The target is a transcriptional regulator of the XRE family with a cupin sensor, from the PVC group of bacteria, and the binder is a 72-residue minibinder.

Target sequence: MDEHMVGKNIRALRLASKASLTEVAARAGITKSTLSKIETGQTSSPISTLVSIATAMGVRLAEFFREAEEPSRHTLTRKGKGKIAVRDGSRFGYTYEALAIGFPNKPVEPFLLTISPGDKEGNFRHGGHEFIYLLSGDIEITLDGEPFELHAGDSLYFDPTQDHALRLLNKKPARFLCFFIETP

Starting binder sequence: SREEIERIRREIEETARQIVEINAVIPKLTAEMPRNPGNRKAVRDLKAAIKYLKRMKKRLQKKLAELIKQLQ

Predicted complex (target, then binder):
Amino acid sequence: MDEHMVGKNIRALRLASKASLTEVAARAGITKSTLSKIETGQTSSPISTLVSIATAMGVRLAEFFREAEEPSRHTLTRKGKGKIAVRDGSRFGYTYEALAIGFPNKPVEPFLLTISPGDKEGNFRHGGHEFIYLLSGDIEITLDGEPFELHAGDSLYFDPTQDHALRLLNKKPARFLCFFIETP
Amino acid sequence: SREEIERIRREIEETARQIVEINAVIPKLTAEMPRNPGNRKAVRDLKAAIKYLKRMKKRLQKKLAELIKQLQ
Repeated sequence: MDEHMVGKNIRALRLASKASLTEVAARAGITKSTLSKIETGQTSSPISTLVSIATAMGVRLAEFFREAEEPSRHTLTRKGKGKIAVRDGSRFGYTYEALAIGFPNKPVEPFLLTISPGDKEGNFRHGGHEFIYLLSGDIEITLDGEPFELHAGDSLYFDPTQDHALRLLNKKPARFLCFFIETP
Repeated sequence: SREEIERIRREIEETARQIVEINAVIPKLTAEMPRNPGNRKAVRDLKAAIKYLKRMKKRLQKKLAELIKQLQ
């Protein structure tokens, strides 16, 4: 970590807060020119000056020393520790647990879906491709009016621009993996 | 020259002051780590900050020793 990287972090945080050089410099008790030189790595600053800038911006001092973010090359989600997401099917009562939080720029969004007795029959239409793998329970998926029964261990890959609806075939919850896949 | 000695003395005072400031900040950052156990980004930022400040302190300590030698 060098002064150039510290300066880049300060600039990024200032721009994210939509504050001008003039505003931050005035609050920190330094000149606009001095803050500009700090942001471009042209000058090294005493820690007391960096503290004043952090206070002026309402950020934690430690954020100035953030190392450049390396793209994540993996993400591990332990059982039951996925993030509950709100998606279109949530309005029918379906539960979406996101399984790959923290991995950037995924062409595939993997979810664990749960449909419970009493949930509304959902109807959907969206872009991309969709793959489901049924872990437990029994469901019917209808694609443009054509029904497909799925039981545990069954999978279906389909074009979701077809109107599709899901329902439980019995009074047991259904749990399935659902991959929403971006297409070119 | 007398002017050069005065400049060196001012640099010694400023360098020592900066070391004192770093010594005051590092414990505050260290104390923040237990308050953020599940926030991996915050802990990473705190570790990076402490590492940077320790390196800065080392450079300032070397500078201080060199300045003191110039007065002798």

The structures and effects described here are computed by prediction models, not measured, and may not reflect real binding.

The first mutant carries K41R, on the binder's second helix. In the starting design, the baseline here, K41 has no steady contact with the target, though the target's R66 lies nearby.

The mutant comes out ahead in the prediction and becomes the new baseline. R41 now packs against R66 despite their like charges. A plausible reason is that arginine's broad, flat head group can stack where lysine's slim amine cannot.

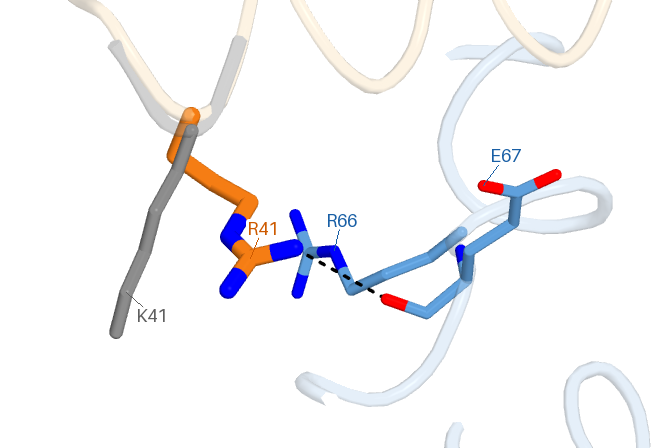
K41R, with the old side chain in gray, the new one in orange and the target's R66 and E67 in blue. Each close-up shows one of several predicted models, with close polar atoms joined by dashes; some don't hold up in repeat predictions, and the text doesn't count them.

The next mutant joins E14L/Q18L/Y52L. On the first helix, E14 only grazes the target's P46, while Q18 packs against it. On the second helix, Y52 nestles among the target's M1, D2, V6 and F65.

The predicted loss is large, and the baseline stands. The model no longer settles on a trustworthy placement, so there are no new contacts to interpret. Replacing Y52 removes an aromatic ring from a largely hydrophobic pocket, which may contribute, but the three mutations cannot be separated.

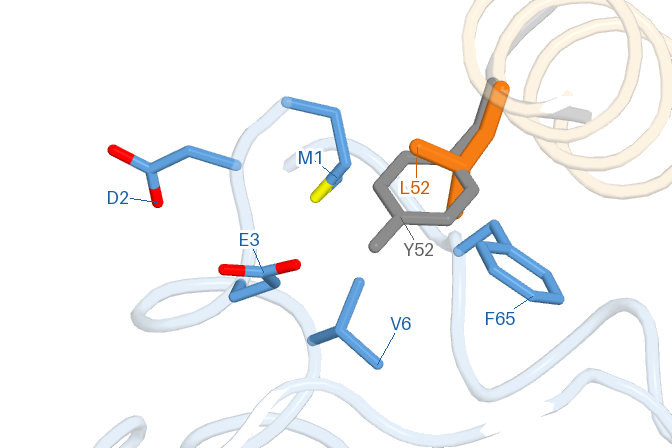
Y52L laid onto the earlier design's pose, with the target's M1, D2, E3, V6 and F65.

K51R is tested alone. K51, on the second helix, makes no steady contact in the baseline.

The mutant scores level with the baseline, which is kept. Yet R51 forms a salt bridge with the target's E67, and elsewhere the binder's E32 pairs with the target's R60. Perhaps these surface charges gain little because they must give up water to pair.

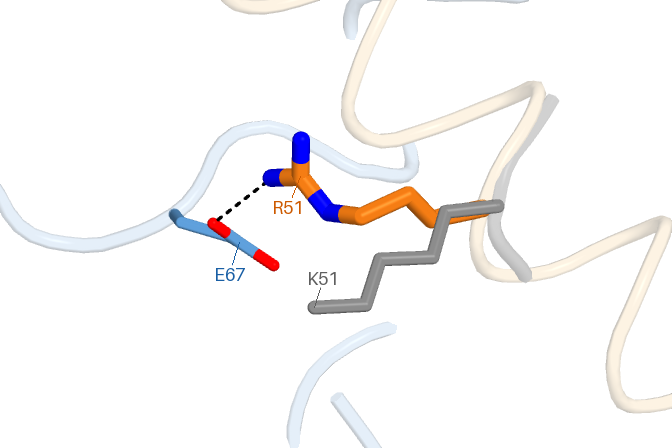
K51R beside the target's E67.

Three second-helix positions change together in L46D/Y52L/R55L. L46 packs on the target's A62, Y52 fills its pocket around M1, D2, V6 and F65, and R55 hydrogen-bonds to the backbone of M1.

This mutant falls far below the baseline, which remains in place. D46 does gain a salt bridge with the target's R60, but L52 keeps only F65 and L55 touches nothing steadily. The binder also shifts, and Q18, I22 and R41 lose their contacts with P46, I47 and R66. The likeliest reading is that one new charge pair does not make up for so much lost contact.

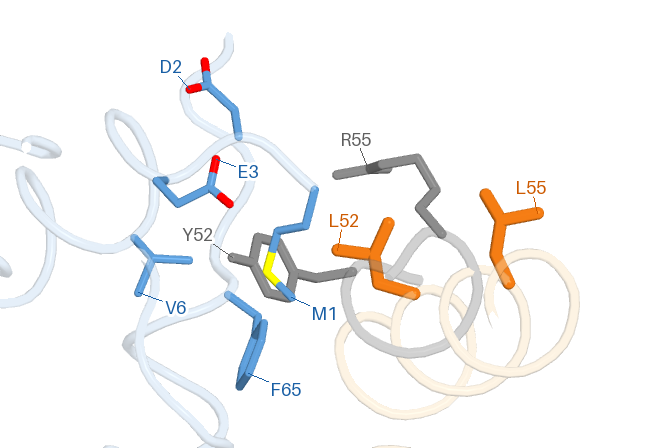
Y52L and R55L near the target's M1, D2, E3, V6 and F65.

I22L/A42L/K51R comes next. I22 packs on the target's I47 from the first helix, A42 just reaches the target's R60 from the second, and K51 is still without a steady partner.

Here the prediction shows a gain, and all three mutations are carried forward. L22 still packs on I47, L42 now packs on R60, and R51 pairs with E67 while E32 pairs with R60. Since K51R alone changes little, the benefit probably depends on I22L, A42L or the combination; L42's larger greasy surface against R60 is one candidate.

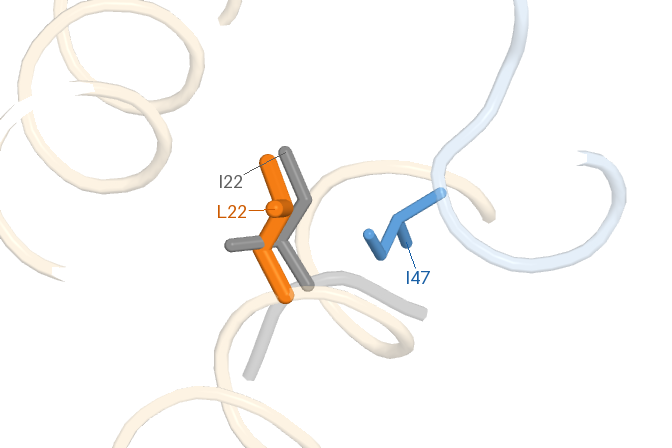
I22L against the target's I47.

The following mutant is E14S/Q18I/L42Y. E14 still grazes P46 and Q18 packs on it, while the newly acquired L42 covers part of R60.

It lands far behind the baseline, which is unchanged. Y42 still packs on R60, but neither S14 nor I18 holds any steady contact. E21 gains contact with I47, while the E32–R60 salt bridge and L53's packing on I47 disappear. The loss of Q18's contact with P46 may matter, though the mutations are not tested apart.

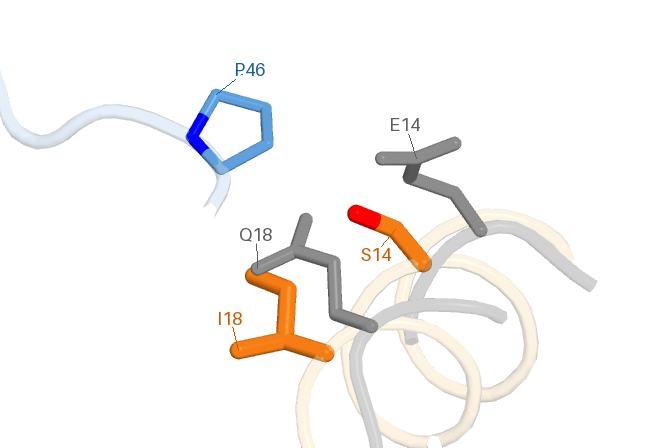
Q18I and E14S near the target's P46.

With E14S/V25I/R41K, the marginal E14 changes again, V25 is altered where it packs on the target's I47, and R41, which packs on R66, reverts to lysine.

The prediction is a plain loss, so the baseline holds. I25 keeps its contact with I47, but S14 has none and K41 merely skims R66. E21 also loses its hydrogen bond to the target's S48. The weaker contact at position 41 fits the earlier gain from K41R, without proving that it drives this result.

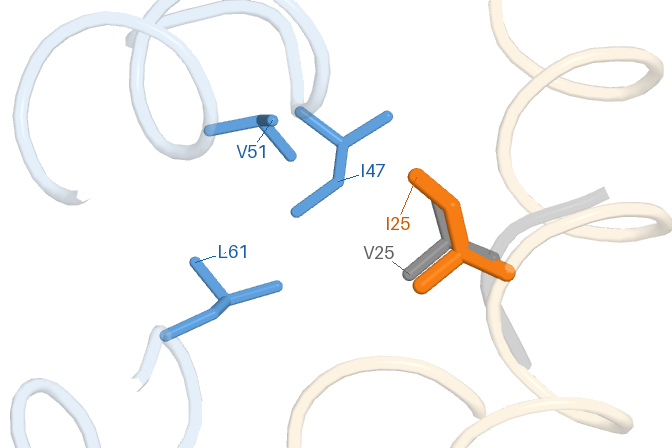
V25I near the target's I47, V51 and L61.

E21Y/N36D/R44H spans both helices and the loop between them. E21 hydrogen-bonds to S48; N36, in the loop, and R44, on the second helix, have no steady target contacts.

The mutant scores below the baseline and is set aside. That is surprising from the contacts alone: Y21 packs on I47, S48 and V51, D36 forms a salt bridge with the target's R87, H44 packs on E67, and Y52 gains a hydrogen bond to E3. Nothing in this list explains the loss.

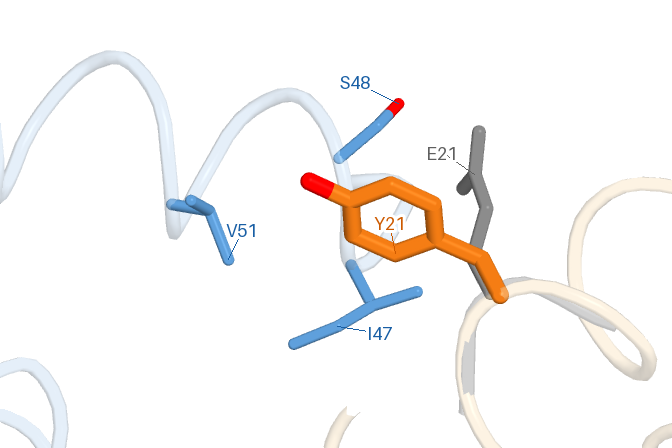
E21Y, with the old binder laid onto the new pose, near the target's I47, S48 and V51.

Now E14I/D45N/A49Q. E14 has its usual slight touch on P46. D45 packs on A62 and R66 and forms a salt bridge with R66, while A49 fits against A62 and F65.

A large predicted loss follows, and the baseline stays. No dependable placement emerges, so the new side chains cannot be assigned contacts. Two changes look costly: D45N removes the charge that pairs with R66, and A49Q puts a longer, polar side chain where a small one meets A62 and F65.

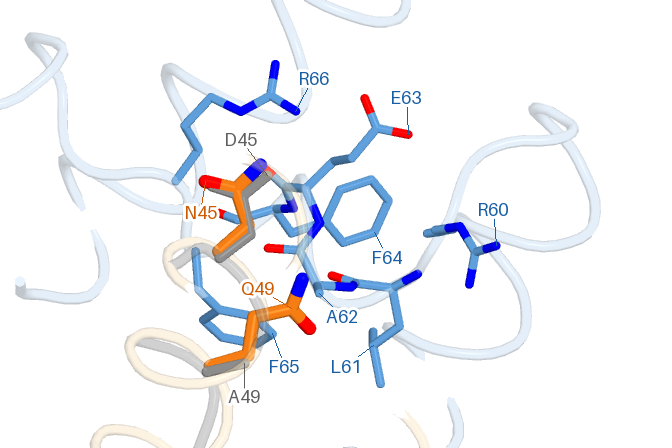
D45N and A49Q laid onto the earlier design's pose, with the target's R60, L61, A62, E63, F64, F65 and R66.

L46N is a single mutation on the second helix, where L46 packs on A62.

The outcome is practically a tie, and the baseline is retained. N46 exchanges the greasy contact for a hydrogen bond to R60. Meanwhile E21 swaps its hydrogen bond to S48 for packing on I47, and V25 loses I47. The position seems to tolerate either a nonpolar or a polar contact, perhaps because A62 and R60 offer one of each.

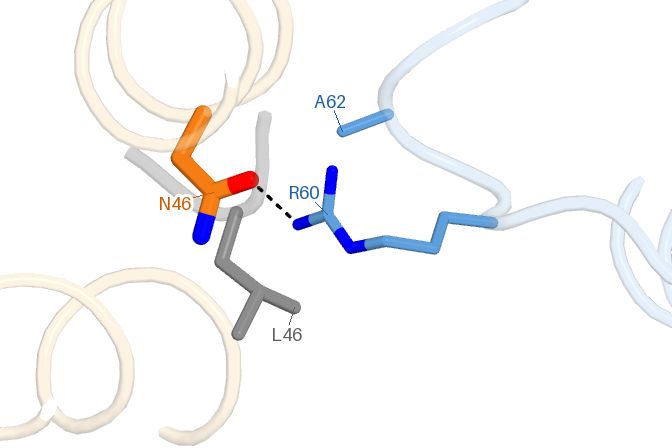
L46N between the target's R60 and A62.

In E14D/R51E/Y52S, E14 is shortened, R51 loses the positive charge that pairs with E67, and Y52 loses the ring that sits against M1, D2, V6 and F65.

The result is far worse than the baseline, which is not replaced. D14 and E51 have no steady contacts, and S52 reaches only F65. The binder shifts, and Q18, R41 and R55 lose P46, R66 and the backbone of M1. A negative E51 facing a negative E67, together with a tiny residue in the tyrosine's place, would plausibly weaken the interface.

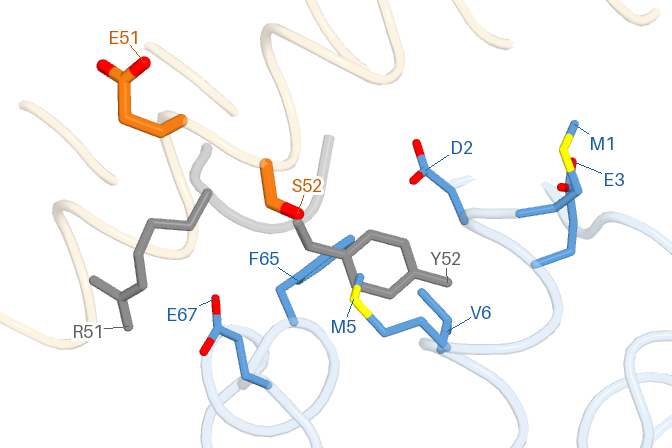
Y52S and R51E near the target's M1, D2, E3, M5, V6, F65 and E67.

E21N/N36Q/L42W revisits three positions. E21 hydrogen-bonds to S48, N36 is free of the target, and L42 packs on R60.

This one comes out behind in the prediction, and the baseline continues. W42 covers both R60 and A62, but L46 loses its own contact with A62. N21 only brushes I47 and S48, and Q36 remains unengaged. The bulky tryptophan may be displacing L46, so that its added surface is not a net gain.

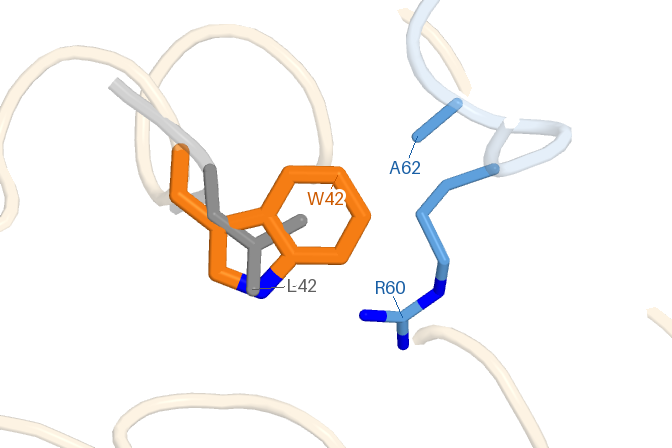
L42W over the target's R60 and A62.

Another second-helix set is R44G/A48P/Y52L. R44 has no steady contact, A48 packs on F65 and E67, and Y52 occupies its pocket.

The predicted loss is again large, with no reliable pose and no change of baseline. Proline and glycine both disfavor helices, so the helix itself may suffer, besides the loss of the tyrosine ring. The separate contributions remain unknown.

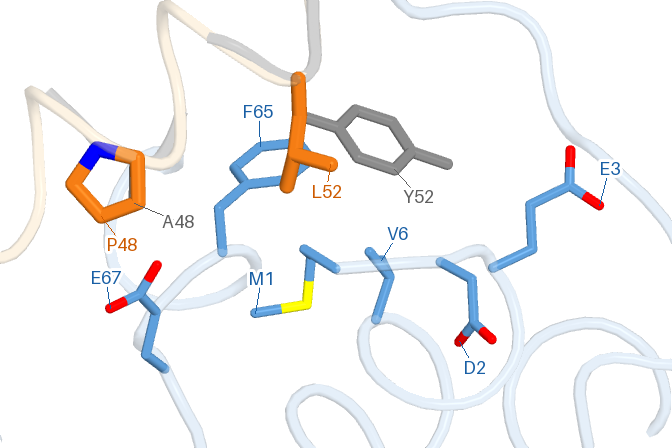
Y52L and A48P laid onto the earlier design's pose, with the target's M1, D2, E3, V6, F65 and E67.

V20E changes a first-helix residue that has no steady contact with the target.

The mutant is on a par with the baseline, which is kept. E20 also has no steady contact, consistent with a position away from the interface. L29 gains packing on the target's L61, but without a visible benefit.

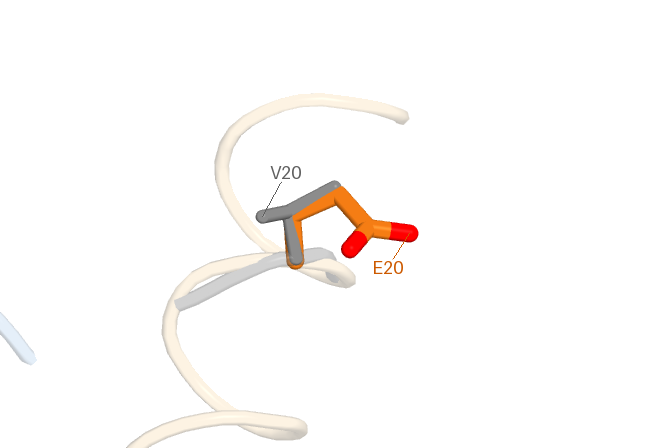
V20E, with no target residue close enough to be drawn.

E21L/R44Y/Y52W alters E21, hydrogen-bonded to S48; R44, without a steady partner; and Y52, packed among M1, D2, V6 and F65.

It scores below the baseline, which survives. L21 packs on I47 and S48, Y44 on the target's P71, and W52 on M1, E3, V6 and F65. However, V25 loses I47 and R55 loses the backbone of M1. Tryptophan's extra bulk may disturb the neighboring fit, though the contacts do not single out a cause.

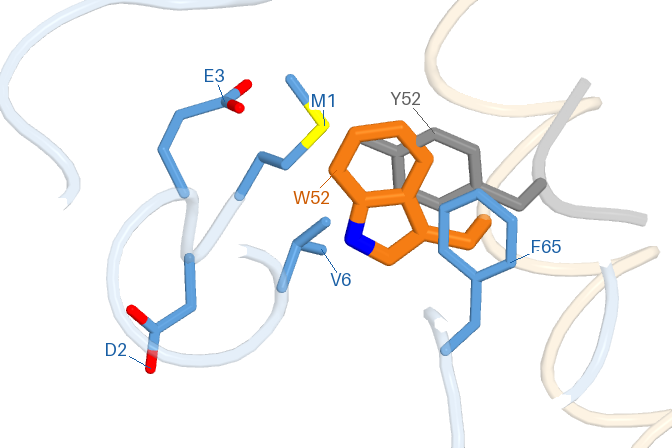
Y52W near the target's M1, D2, E3, V6 and F65.

E21L/V25I/L46N returns to three familiar positions: E21 with its hydrogen bond to S48, V25 packed on I47, and L46 packed on A62.

The mutant comes out ahead in the prediction and becomes the baseline. L21 packs on I47 and S48, I25 reaches both I47 and L61, Q18 adds I47, and N46 hydrogen-bonds to R60. These come at the expense of L53's contact with I47 and R55's with the backbone of M1. As L46N alone is neutral, the gain more likely involves the larger nonpolar surface at positions 21 and 25, but which one matters is unresolved.

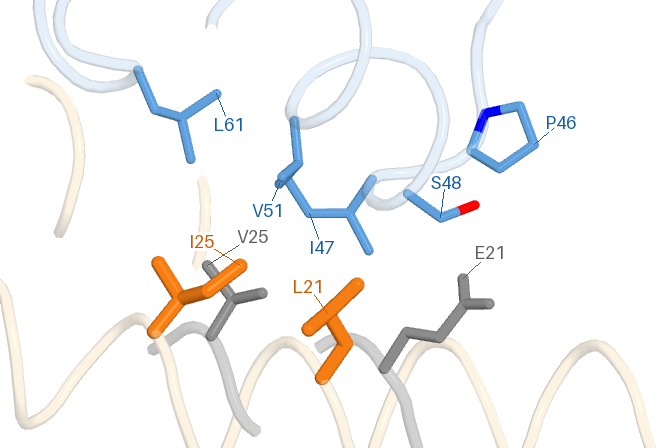
V25I and E21L near the target's P46, I47, S48, V51 and L61.

This last mutant is the best design overall, predicted to be far better than the start. It carries E21L, I22L, V25I, K41R, A42L, L46N and K51R.

Final binder sequence: SREEIERIRREIEETARQIVLLNAIIPKLTAEMPRNPGNRRLVRDNKAAIRYLKRMKKRLQKKLAELIKQLQ

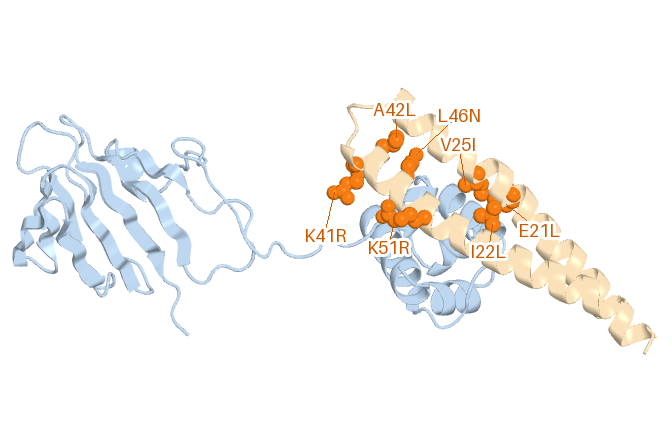
The whole final complex, with the target in pale blue, the binder in pale orange and the side chains that differ from the start as orange spheres.

The predictions favor a binder whose first helix lays a nonpolar strip along the target's I47 and L61. Leucine at 22 and isoleucine at 25 suit it within winning sets, though V25I also appears in a losing one. Leucine at 21 is likewise found in both a losing and a winning set, so its value depends on its companions. Q18 is best left alone: leucine and isoleucine there appear only in mutants that fall far behind.

On the second helix, Y52 looks like the central anchor, set against M1, V6 and F65. Every mutant that replaces it loses, heavily with leucine or serine and less so with tryptophan, although always alongside other changes. Small A48 and A49 fit close to F65, and proline or a long polar side chain there is a risk.

Around this core, charge should complement the target. D45 suits R66, and E32 suits R60. Arginine at 51 suits E67, though it adds little by itself, and a negative residue there is best avoided. Arginine at 41 is the clearest single improvement, even beside the like-charged R66. Leucine at 42 is favored over the larger aromatics, which appear only in losing sets, while 46 accepts leucine or asparagine. Position 20 offers little to gain. R55's contact with M1 appears dispensable, since the best design lacks it.